A nanobody against the helical face of MJ0572

The target is MJ0572, an uncharacterized protein from Methanocaldococcus jannaschii: MDENIKKAEYYYKKGVEVGNKGDVEKALEYFNKAIELNPFYRDAWFNKALALRILGRYEEARECFFRGLAVEKHLTHKKYNSDDEK

The starting binder is a 122-residue nanobody: EVQLVESGGGLVQPGGSLTLSCAASGFTISNNLMAWYRQAPGKKRELVAGILDPELIYYADSVKGRFTISRDNAKNSVYLQMNSLRAEDTAVYYCAAYLLSGSFSSKPDEYWGQGTLVTVSS

The predicted pose of the binder on its target:
């Protein structure tokens, strides 16, 4: 059972919610929890980097952007418009 | 509809220079993560450079000091200036976008161009 993946998605969505309400520090905490549960959660890395950028923590944000950009995916197709990966 | 169109690839001699362009449409590149990747024949695609804003620029170690990523918001385009080109820089270069839109998104969309071929050969 993918409990850690479900938990990571829960914290990630909470981070998005609270961050969009203006609580960027709390959003950062939630994104950190999501990444702890799933270190390959590309979107959590990107949103963590955005949170850090908003807080003026640019060196940390740069590292997180690169961590997200470096997450490798299994490459089996050439376009996204017709392929829904499970 | 989001589209990324790369251009500027071609044949160049070692030590030469080339500028790649990535024209974006369907979104504004401001506040979105833009990146260049490359894939050499028989190799995995690798990150070359990334930019979110002037303070958040990344270069792979293999290109640092030779390549410069930049953007022109008025033209909605991202560039990769490639100097001191070497045979190992031969690859198809891809522009990618990760739409953050300056706010938190539960599912940031990602988009890829079709690629532009760079061949470094004497």
């Amino acid at each position: 059972m993918d409990e850690n993946i479900k938990k990571a998605e829960y914290y990630y969505k909470k981070g998005v919610e609270v961050g969009n309400k203006g609580d960027v520090e709390k959003a950062l905490e939630y994104f950190n929890k999501a990444i702890e549960l799933n270190p390959f959660y590309r979107d959590a890395w990107f949103n963590k980097a955005l949170a850090l950028r908003i807080l003026g923590r640019y060196e940390e944000a740069r590292e997180c952007f690169f961590r997200g950009l470096a997450v490798e995916k299994h490459l089996t197709h050439k376009k996204y418009n017709s392929d829904d990966e499970k | 509809e989001v589209q990324l169109v790369e251009s500027g690839g071609g044949l160049v001699q070692p030590g030469g220079s080339l500028t790649l362009s990535c024209a974006a449409s369907g979104f504004t590149i401001s506040n979105n993560l833009m990146a260049w990747y490359r894939q050499a024949p028989g190799k995995k695609r690798e990150l070359v450079a990334g930019i979110l804003d002037p303070e958040l620029i990344y270069y792979a170690d293999s290109v640092k000091g030779r390549f410069t990523i930049s953007r022109d918001n008025a033209k909605n385009s991202v560039y990769l200036q490639m100097n001191s080109l070497r045979a190992e820089d031969t690859a198809v270069y891809y522009c990618a976008a990760y739409l953050l839109s300056g706010s938190f998104s539960s599912k940031p969309d990602e988009y890829w161009g079709q690629g532009t071929l760079v061949t470094v050969s004497s």

The site is helical, with one largely nonpolar patch around target Val16, Phe31 and Leu50 and another around target Phe46, Phe65 and Leu69. Target Arg42, Arg53 and Arg62 add positive charge. Numbering is sequential along each chain, not by an antibody scheme, and every swap is in the binder. All structures and outcomes here are computed predictions, untested by experiment.

1. Pro108Ile replaces a CDR3 proline resting against target Asp43. The candidate is a far better predicted binder and becomes the best design so far. Ile108 also reaches target Phe46, and its backbone hydrogen-bonds to target Arg42 and Asp43. Restoring the amide hydrogen that proline lacks probably complements the added packing.

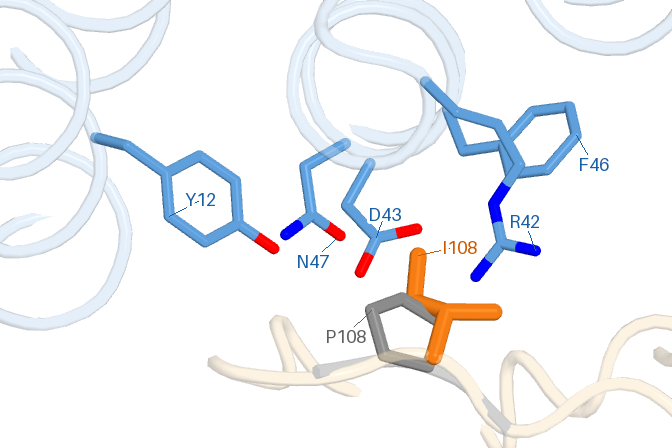
Pro108Ile is shown with the old side chain gray, the new one orange, and target Tyr12, Arg42, Asp43, Phe46 and Asn47 blue. Here and below, any dashes link polar atoms that lie close in one sampled model; the text goes by what most predictions agree on, which may be fewer bonds.

2. Glu55Arg reverses a CDR2 charge that only grazes target Arg62. Predicted binding is about the same, and the swap is dropped. The pose shifts and Arg55 hydrogen-bonds to target Tyr58, but binder Leu100 leaves target Phe65, perhaps cancelling the gain.

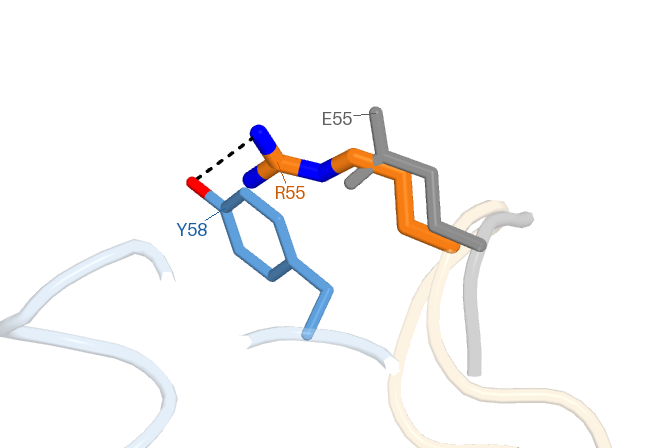
Glu55Arg is shown beside target Tyr58.

3. Ser105Gly trims a CDR3 residue whose backbone hydrogen-bonds to target Tyr12 and Asn47. The swap is expected to make little difference and is not kept. Glycine makes both bonds, suggesting that the serine hydroxyl is dispensable.

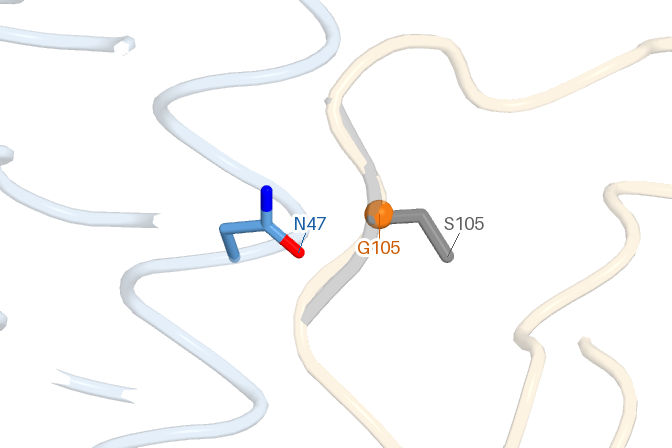
Ser105Gly is shown beside target Asn47.

4. Tyr58Leu in CDR2 joins Leu100Phe and Ser106Arg in CDR3. The old residues respectively touch target Phe66, touch target Phe65 and bond through the backbone to target Tyr12. This candidate is predicted to bind better, and all three swaps carry forward. Leu58 spans target Arg62, Phe65, Phe66 and Leu69, while Phe100 adds target Phe46 and Leu50. Arg106 keeps the backbone bond, though near the like charge of target Lys13. Broader nonpolar packing is a plausible cause, but the swaps act together here.

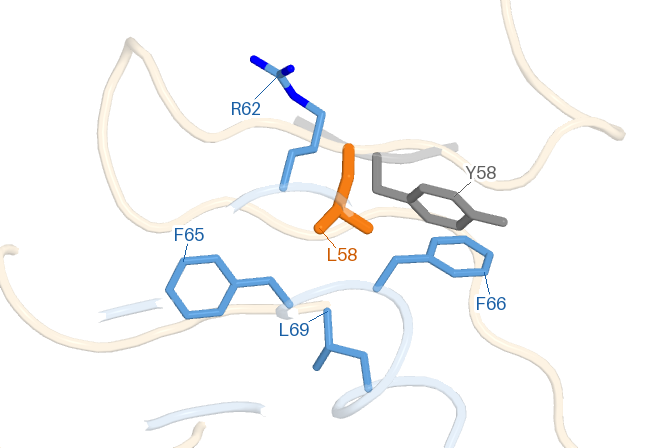
Tyr58Leu is shown with target Arg62, Phe65, Phe66 and Leu69.

5. Ser105Ile enlarges the serine whose backbone holds target Tyr12 and Asn47. The result is a poorer predicted binder, so serine stays. Both bonds persist, and the local contacts do not explain the loss. A bulky, branched side chain may strain the loop.

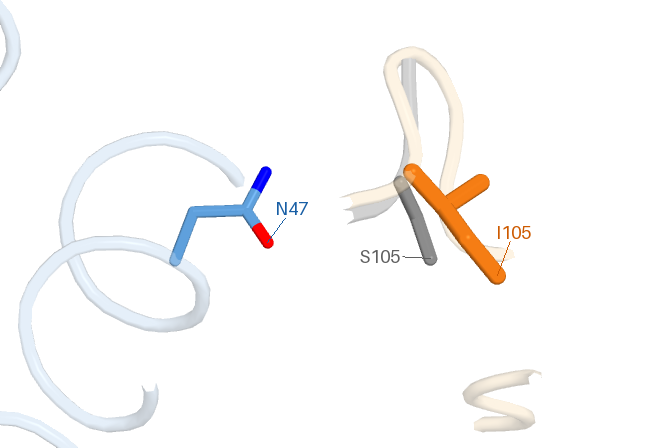
Ser105Ile is shown beside target Asn47.

6. Tyr98Val, Phe104Val and Ile108Ala shrink three CDR3 residues. Tyr98 lies against target Arg42, Phe46 and Leu69, Phe104 nestles among target Val16, Phe31, Leu50 and their neighbors, and Ile108 covers target Asp43 and Phe46. The candidate is predicted to bind far worse and is discarded. It cannot be placed reliably on the target, probably because so much nonpolar surface disappears at once.

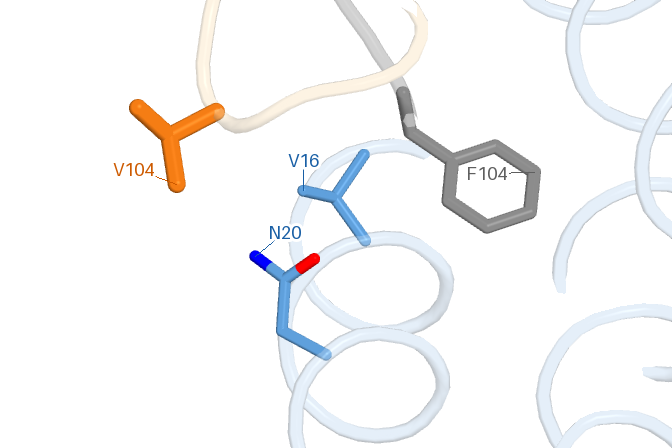
Phe104Val is shown with target Val16 and Asn20, the old binder overlaid on the new pose.

7. Leu56Val and Leu58Glu alter CDR2 leucines lying over target Arg62 and Phe65, while Glu110Asp shortens a CDR3 residue bridging target Arg42 and Lys73. Predicted binding hardly changes, and none is kept. Both CDR2 positions lose target Phe65, but Glu58 forms a salt bridge with target Arg62, which may compensate. Asp110 still pairs with target Arg42.

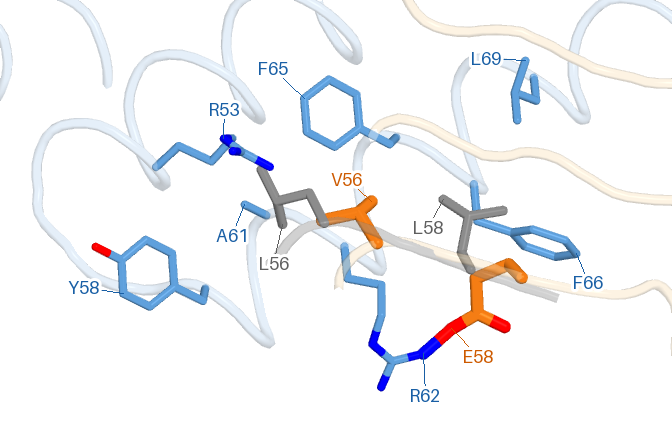
Leu58Glu and Leu56Val are shown with target residues including Arg62, Phe65 and Phe66.

8. Ser103Gly, Ser105Pro and Glu110Asp all fall in CDR3. Ser103 skims target Asn20 and Leu50, Ser105 bonds to target Tyr12 and Asn47, and Glu110 pairs with target Arg42 and Lys73. The candidate is a comparable predicted binder and is set aside. In a shifted pose, Gly103 has no lasting contact, Asp110 retains target Arg42, and Pro105 exchanges the hydrogen bonds for packing around target Val16 and Phe31, apparently an even trade.

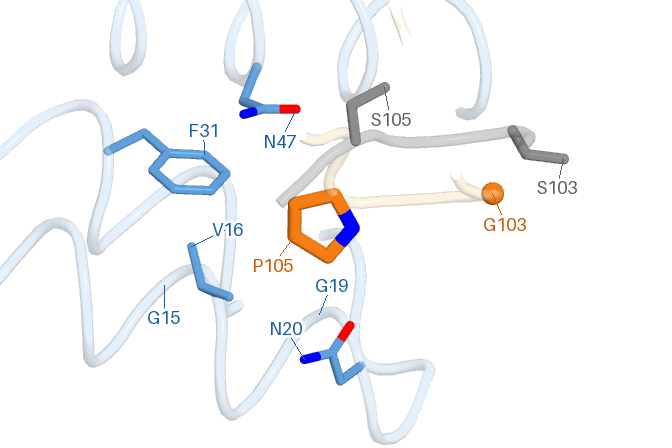
Ser105Pro and Ser103Gly are shown near target Val16, Asn20, Phe31 and Asn47, the old binder overlaid on the new pose.

9. Phe100Leu removes the ring lying against target Phe46, Leu50 and Phe65. This reversion is probably a poorer predicted binder, and phenylalanine stays. Leucine only brushes target Leu50 and Phe65, suggesting that the ring better fills the space between the target's aromatic residues.

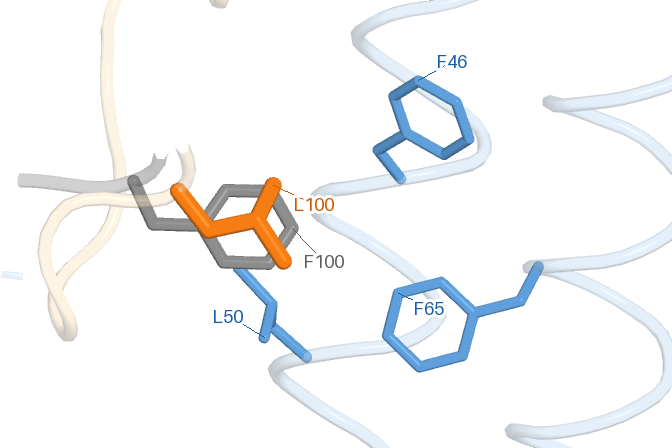
Phe100Leu is shown with target Phe46, Leu50 and Phe65.

10. Glu55Arg, Ser103Gly and Glu110Asp come together. Beforehand, Glu55 has a backbone hydrogen bond with target Arg62, Ser103 lightly touches target Asn20 and Leu50, and Glu110 bridges target Arg42 and Lys73. The set is expected neither to help nor to hurt, and is dropped. Arg55 leans on target Tyr58, Gly103 stays marginal and Asp110 holds target Arg42, so these positions seem tolerant.

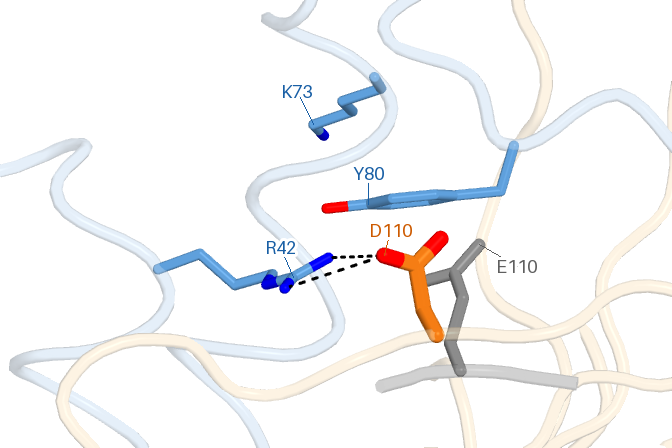
Glu110Asp is shown with target Arg42, Lys73 and Tyr80.

11. Phe100Gly, Ile108Lys and Glu110Arg replace two residues touching target Phe46 and the acid paired with target Arg42 and Lys73. The candidate is predicted to bind worse and is not kept. Gly100 makes no stable contact, whereas Lys108 preserves the isoleucine's contacts. Arg110 pairs with target Glu72 and Asp83 but approaches target Arg42. The missing ring and charge repulsion may both contribute.

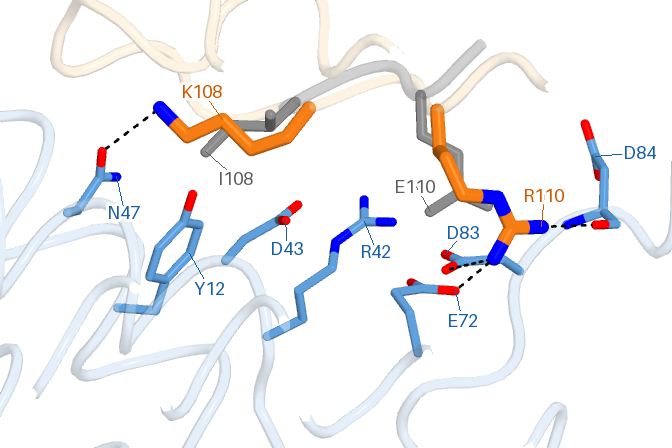
Ile108Lys and Glu110Arg are shown with target residues including Arg42, Asp43, Glu72 and Asp83.

12. Leu33Val in CDR1 accompanies Leu56Gln and Leu58Val. All three leucines touch target Phe65, and Leu33 and Leu58 also meet target Leu69. The set is expected to hurt, with some doubt, and the leucines remain. Neither valine reaches target Leu69, and Val33 also loses target Phe46. New hydrogen bonds from Gln56 to the target backbone may not repay the thinner packing.

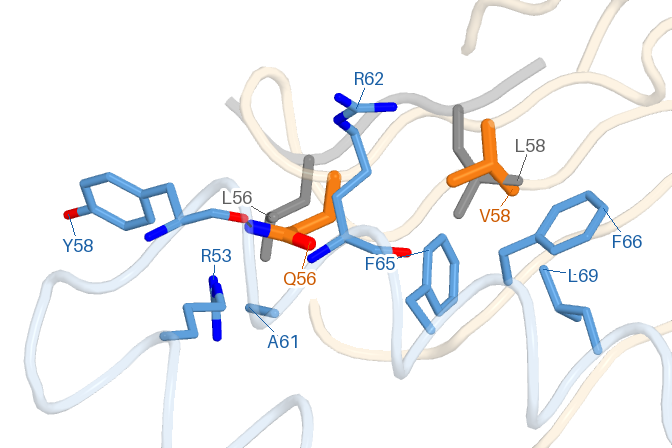
Leu56Gln and Leu58Val are shown with target residues including Tyr58, Arg62, Phe65 and Leu69.

13. Leu52Phe in CDR2 joins Ser105Pro and Glu110Asp. Leu52 touches target Arg53 and Phe65, Ser105 bonds to target Tyr12 and Asn47, and Glu110 bridges target Arg42 and Lys73. This is a better predicted binder and becomes the best design so far. Phe52 and Pro105 both gain target Leu50, the proline keeps the backbone bonds, and Asp110 retains target Arg42. The other two swaps brought no gain in candidate 8, which hints at Phe52 without isolating it.

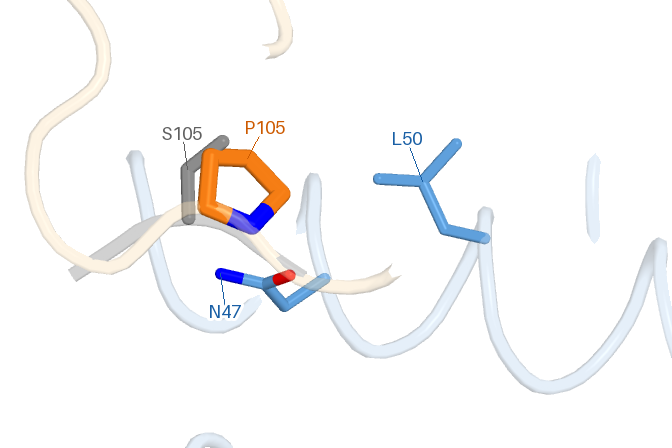
Ser105Pro is shown with target Asn47 and Leu50.

14. Arg106Gly replaces a residue that lies along target Lys13, despite their like charges, and bonds through its backbone to target Tyr12. The candidate is predicted to bind far worse, so arginine stays. Gly106 bonds to target Asn47 instead, and binder Phe52 loses target Leu50 and Phe65. Glycine's flexibility may let the loop rearrange and unsettle packing elsewhere.

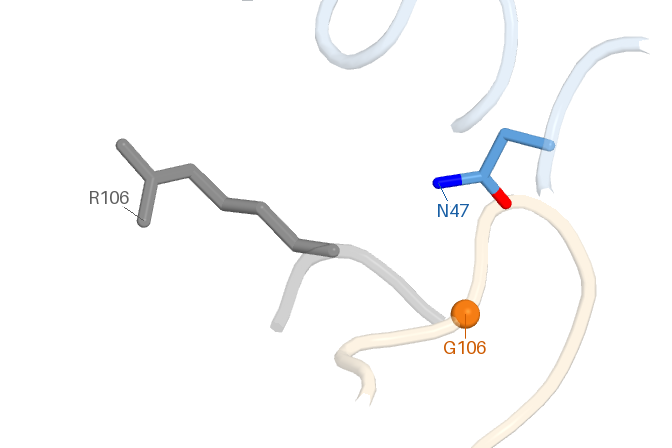
Arg106Gly is shown with target Asn47, the old binder overlaid on the new pose.

15. Tyr98Trp enlarges the ring against target Arg42, Phe46 and Leu69. Predicted binding is essentially unchanged, and tyrosine is retained. Tryptophan meets the same residues, so either aromatic seems to serve.

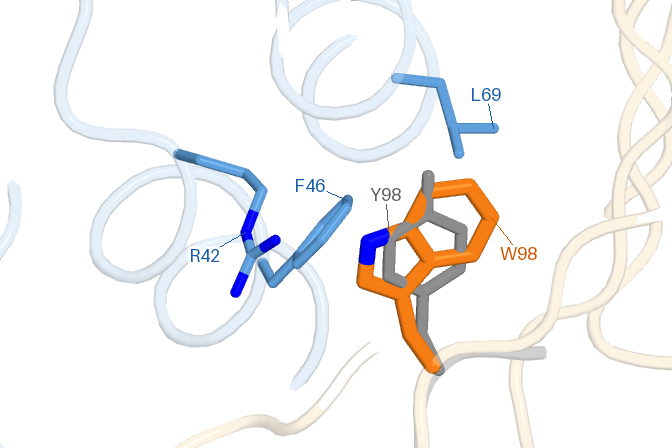
Tyr98Trp is shown with target Arg42, Phe46 and Leu69.

16. Phe52Leu, Phe100Gly and Phe104Val remove three rings that share target Leu50. The result is a far poorer predicted binder and is discarded. Leu52 keeps target Arg53 and Phe65, Gly100 has no lasting partner, and Val104 retains target Val16 and Phe31 but loses target Val24, Ala51 and Ile54. None now packs against target Leu50, and the combined loss of buried surface is the likely cause.

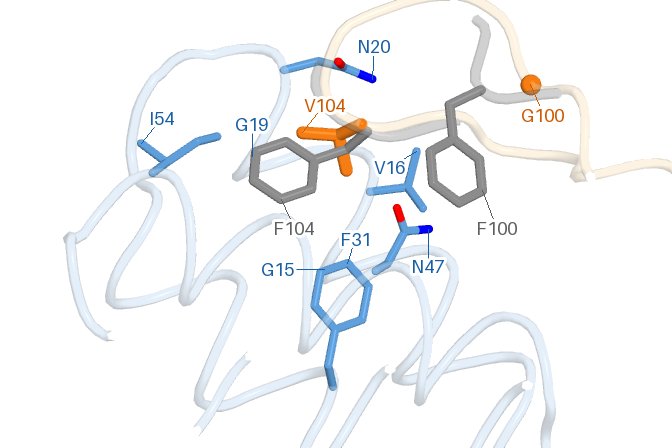
Phe104Val and Phe100Gly are shown with target residues including Val16, Phe31 and Ile54.

17. Phe104Val, Pro105Asn and Ile108Pro change the ring beside target Phe31, the proline on target Leu50 and the isoleucine on target Asp43 and Phe46. Together they are expected to hurt greatly, and none is kept. No dependable binding geometry emerges. Losing both the ring and the gain of candidate 1 plausibly leaves CDR3 poorly anchored.

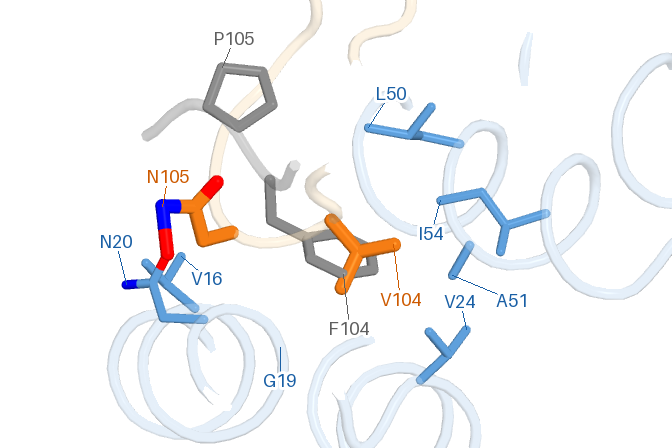
Phe104Val and Pro105Asn are shown near target Val16, Asn20, Leu50 and Ile54, the old binder overlaid on the new pose.

18. Leu58Phe, Tyr59Trp and Phe100Trp add bulk. Leu58 spans target Arg62, Phe65, Phe66 and Leu69, its CDR2 neighbor Tyr59 grazes target Phe66, and Phe100 meets target Phe46, Leu50 and Phe65. The candidate is predicted to bind far worse and is dropped. The new CDR2 rings find no additional partners, Trp100 loses target Leu50, and binder Leu33 parts from target Phe65. Overcrowding is a possible reason, though no single swap can be blamed.

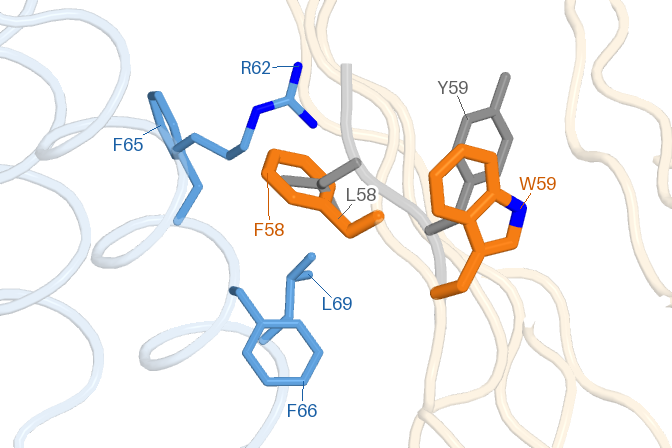
Leu58Phe and Tyr59Trp are shown with target Arg62, Phe65, Phe66 and Leu69.

The best design overall is candidate 13, a far better predicted binder than the start, with a confidently modelled interface. It carries Leu52Phe, Tyr58Leu, Leu100Phe, Ser105Pro, Ser106Arg, Pro108Ile and Glu110Asp.

Its sequence is: EVQLVESGGGLVQPGGSLTLSCAASGFTISNNLMAWYRQAPGKKRELVAGIFDPELILYADSVKGRFTISRDNAKNSVYLQMNSLRAEDTAVYYCAAYLFSGSFPRKIDDYWGQGTLVTVSS

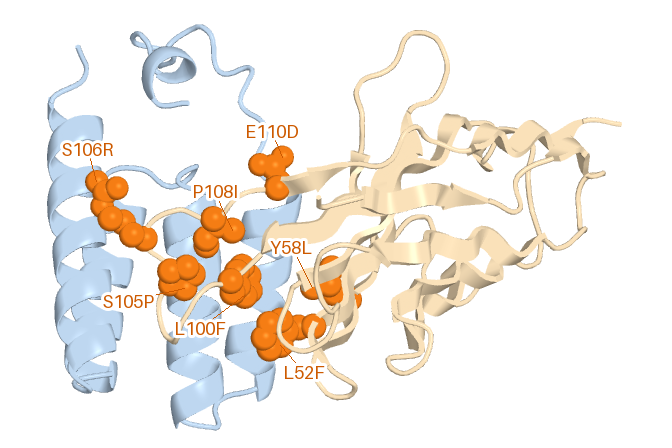
The final complex shows the target in pale blue, the binder in pale orange, and side chains that differ from the start as orange spheres.

Against this target, the predictions favor closely fitted nonpolar side chains. Binder Phe104 occupies the patch around target Val16 and Phe31, while binder Phe52 and Phe100 link target Leu50 to Phe65. Leucines at binder positions 33, 56 and 58 and an aromatic at 98 cover the surface around target Phe46, Phe65 and Leu69. Isoleucine in place of proline at binder 108 gives the clearest single gain.

The predictions also favor a CDR3 backbone that hydrogen-bonds to target Tyr12, Asn20, Arg42 and Asn47, with a compact residue at binder 105, arginine at 106 and an acid at 110 facing target Arg42. They disfavor isoleucine at binder 105, glycine at 106, stripping several large nonpolar side chains at once, and enlarging positions 58, 59 and 100 together.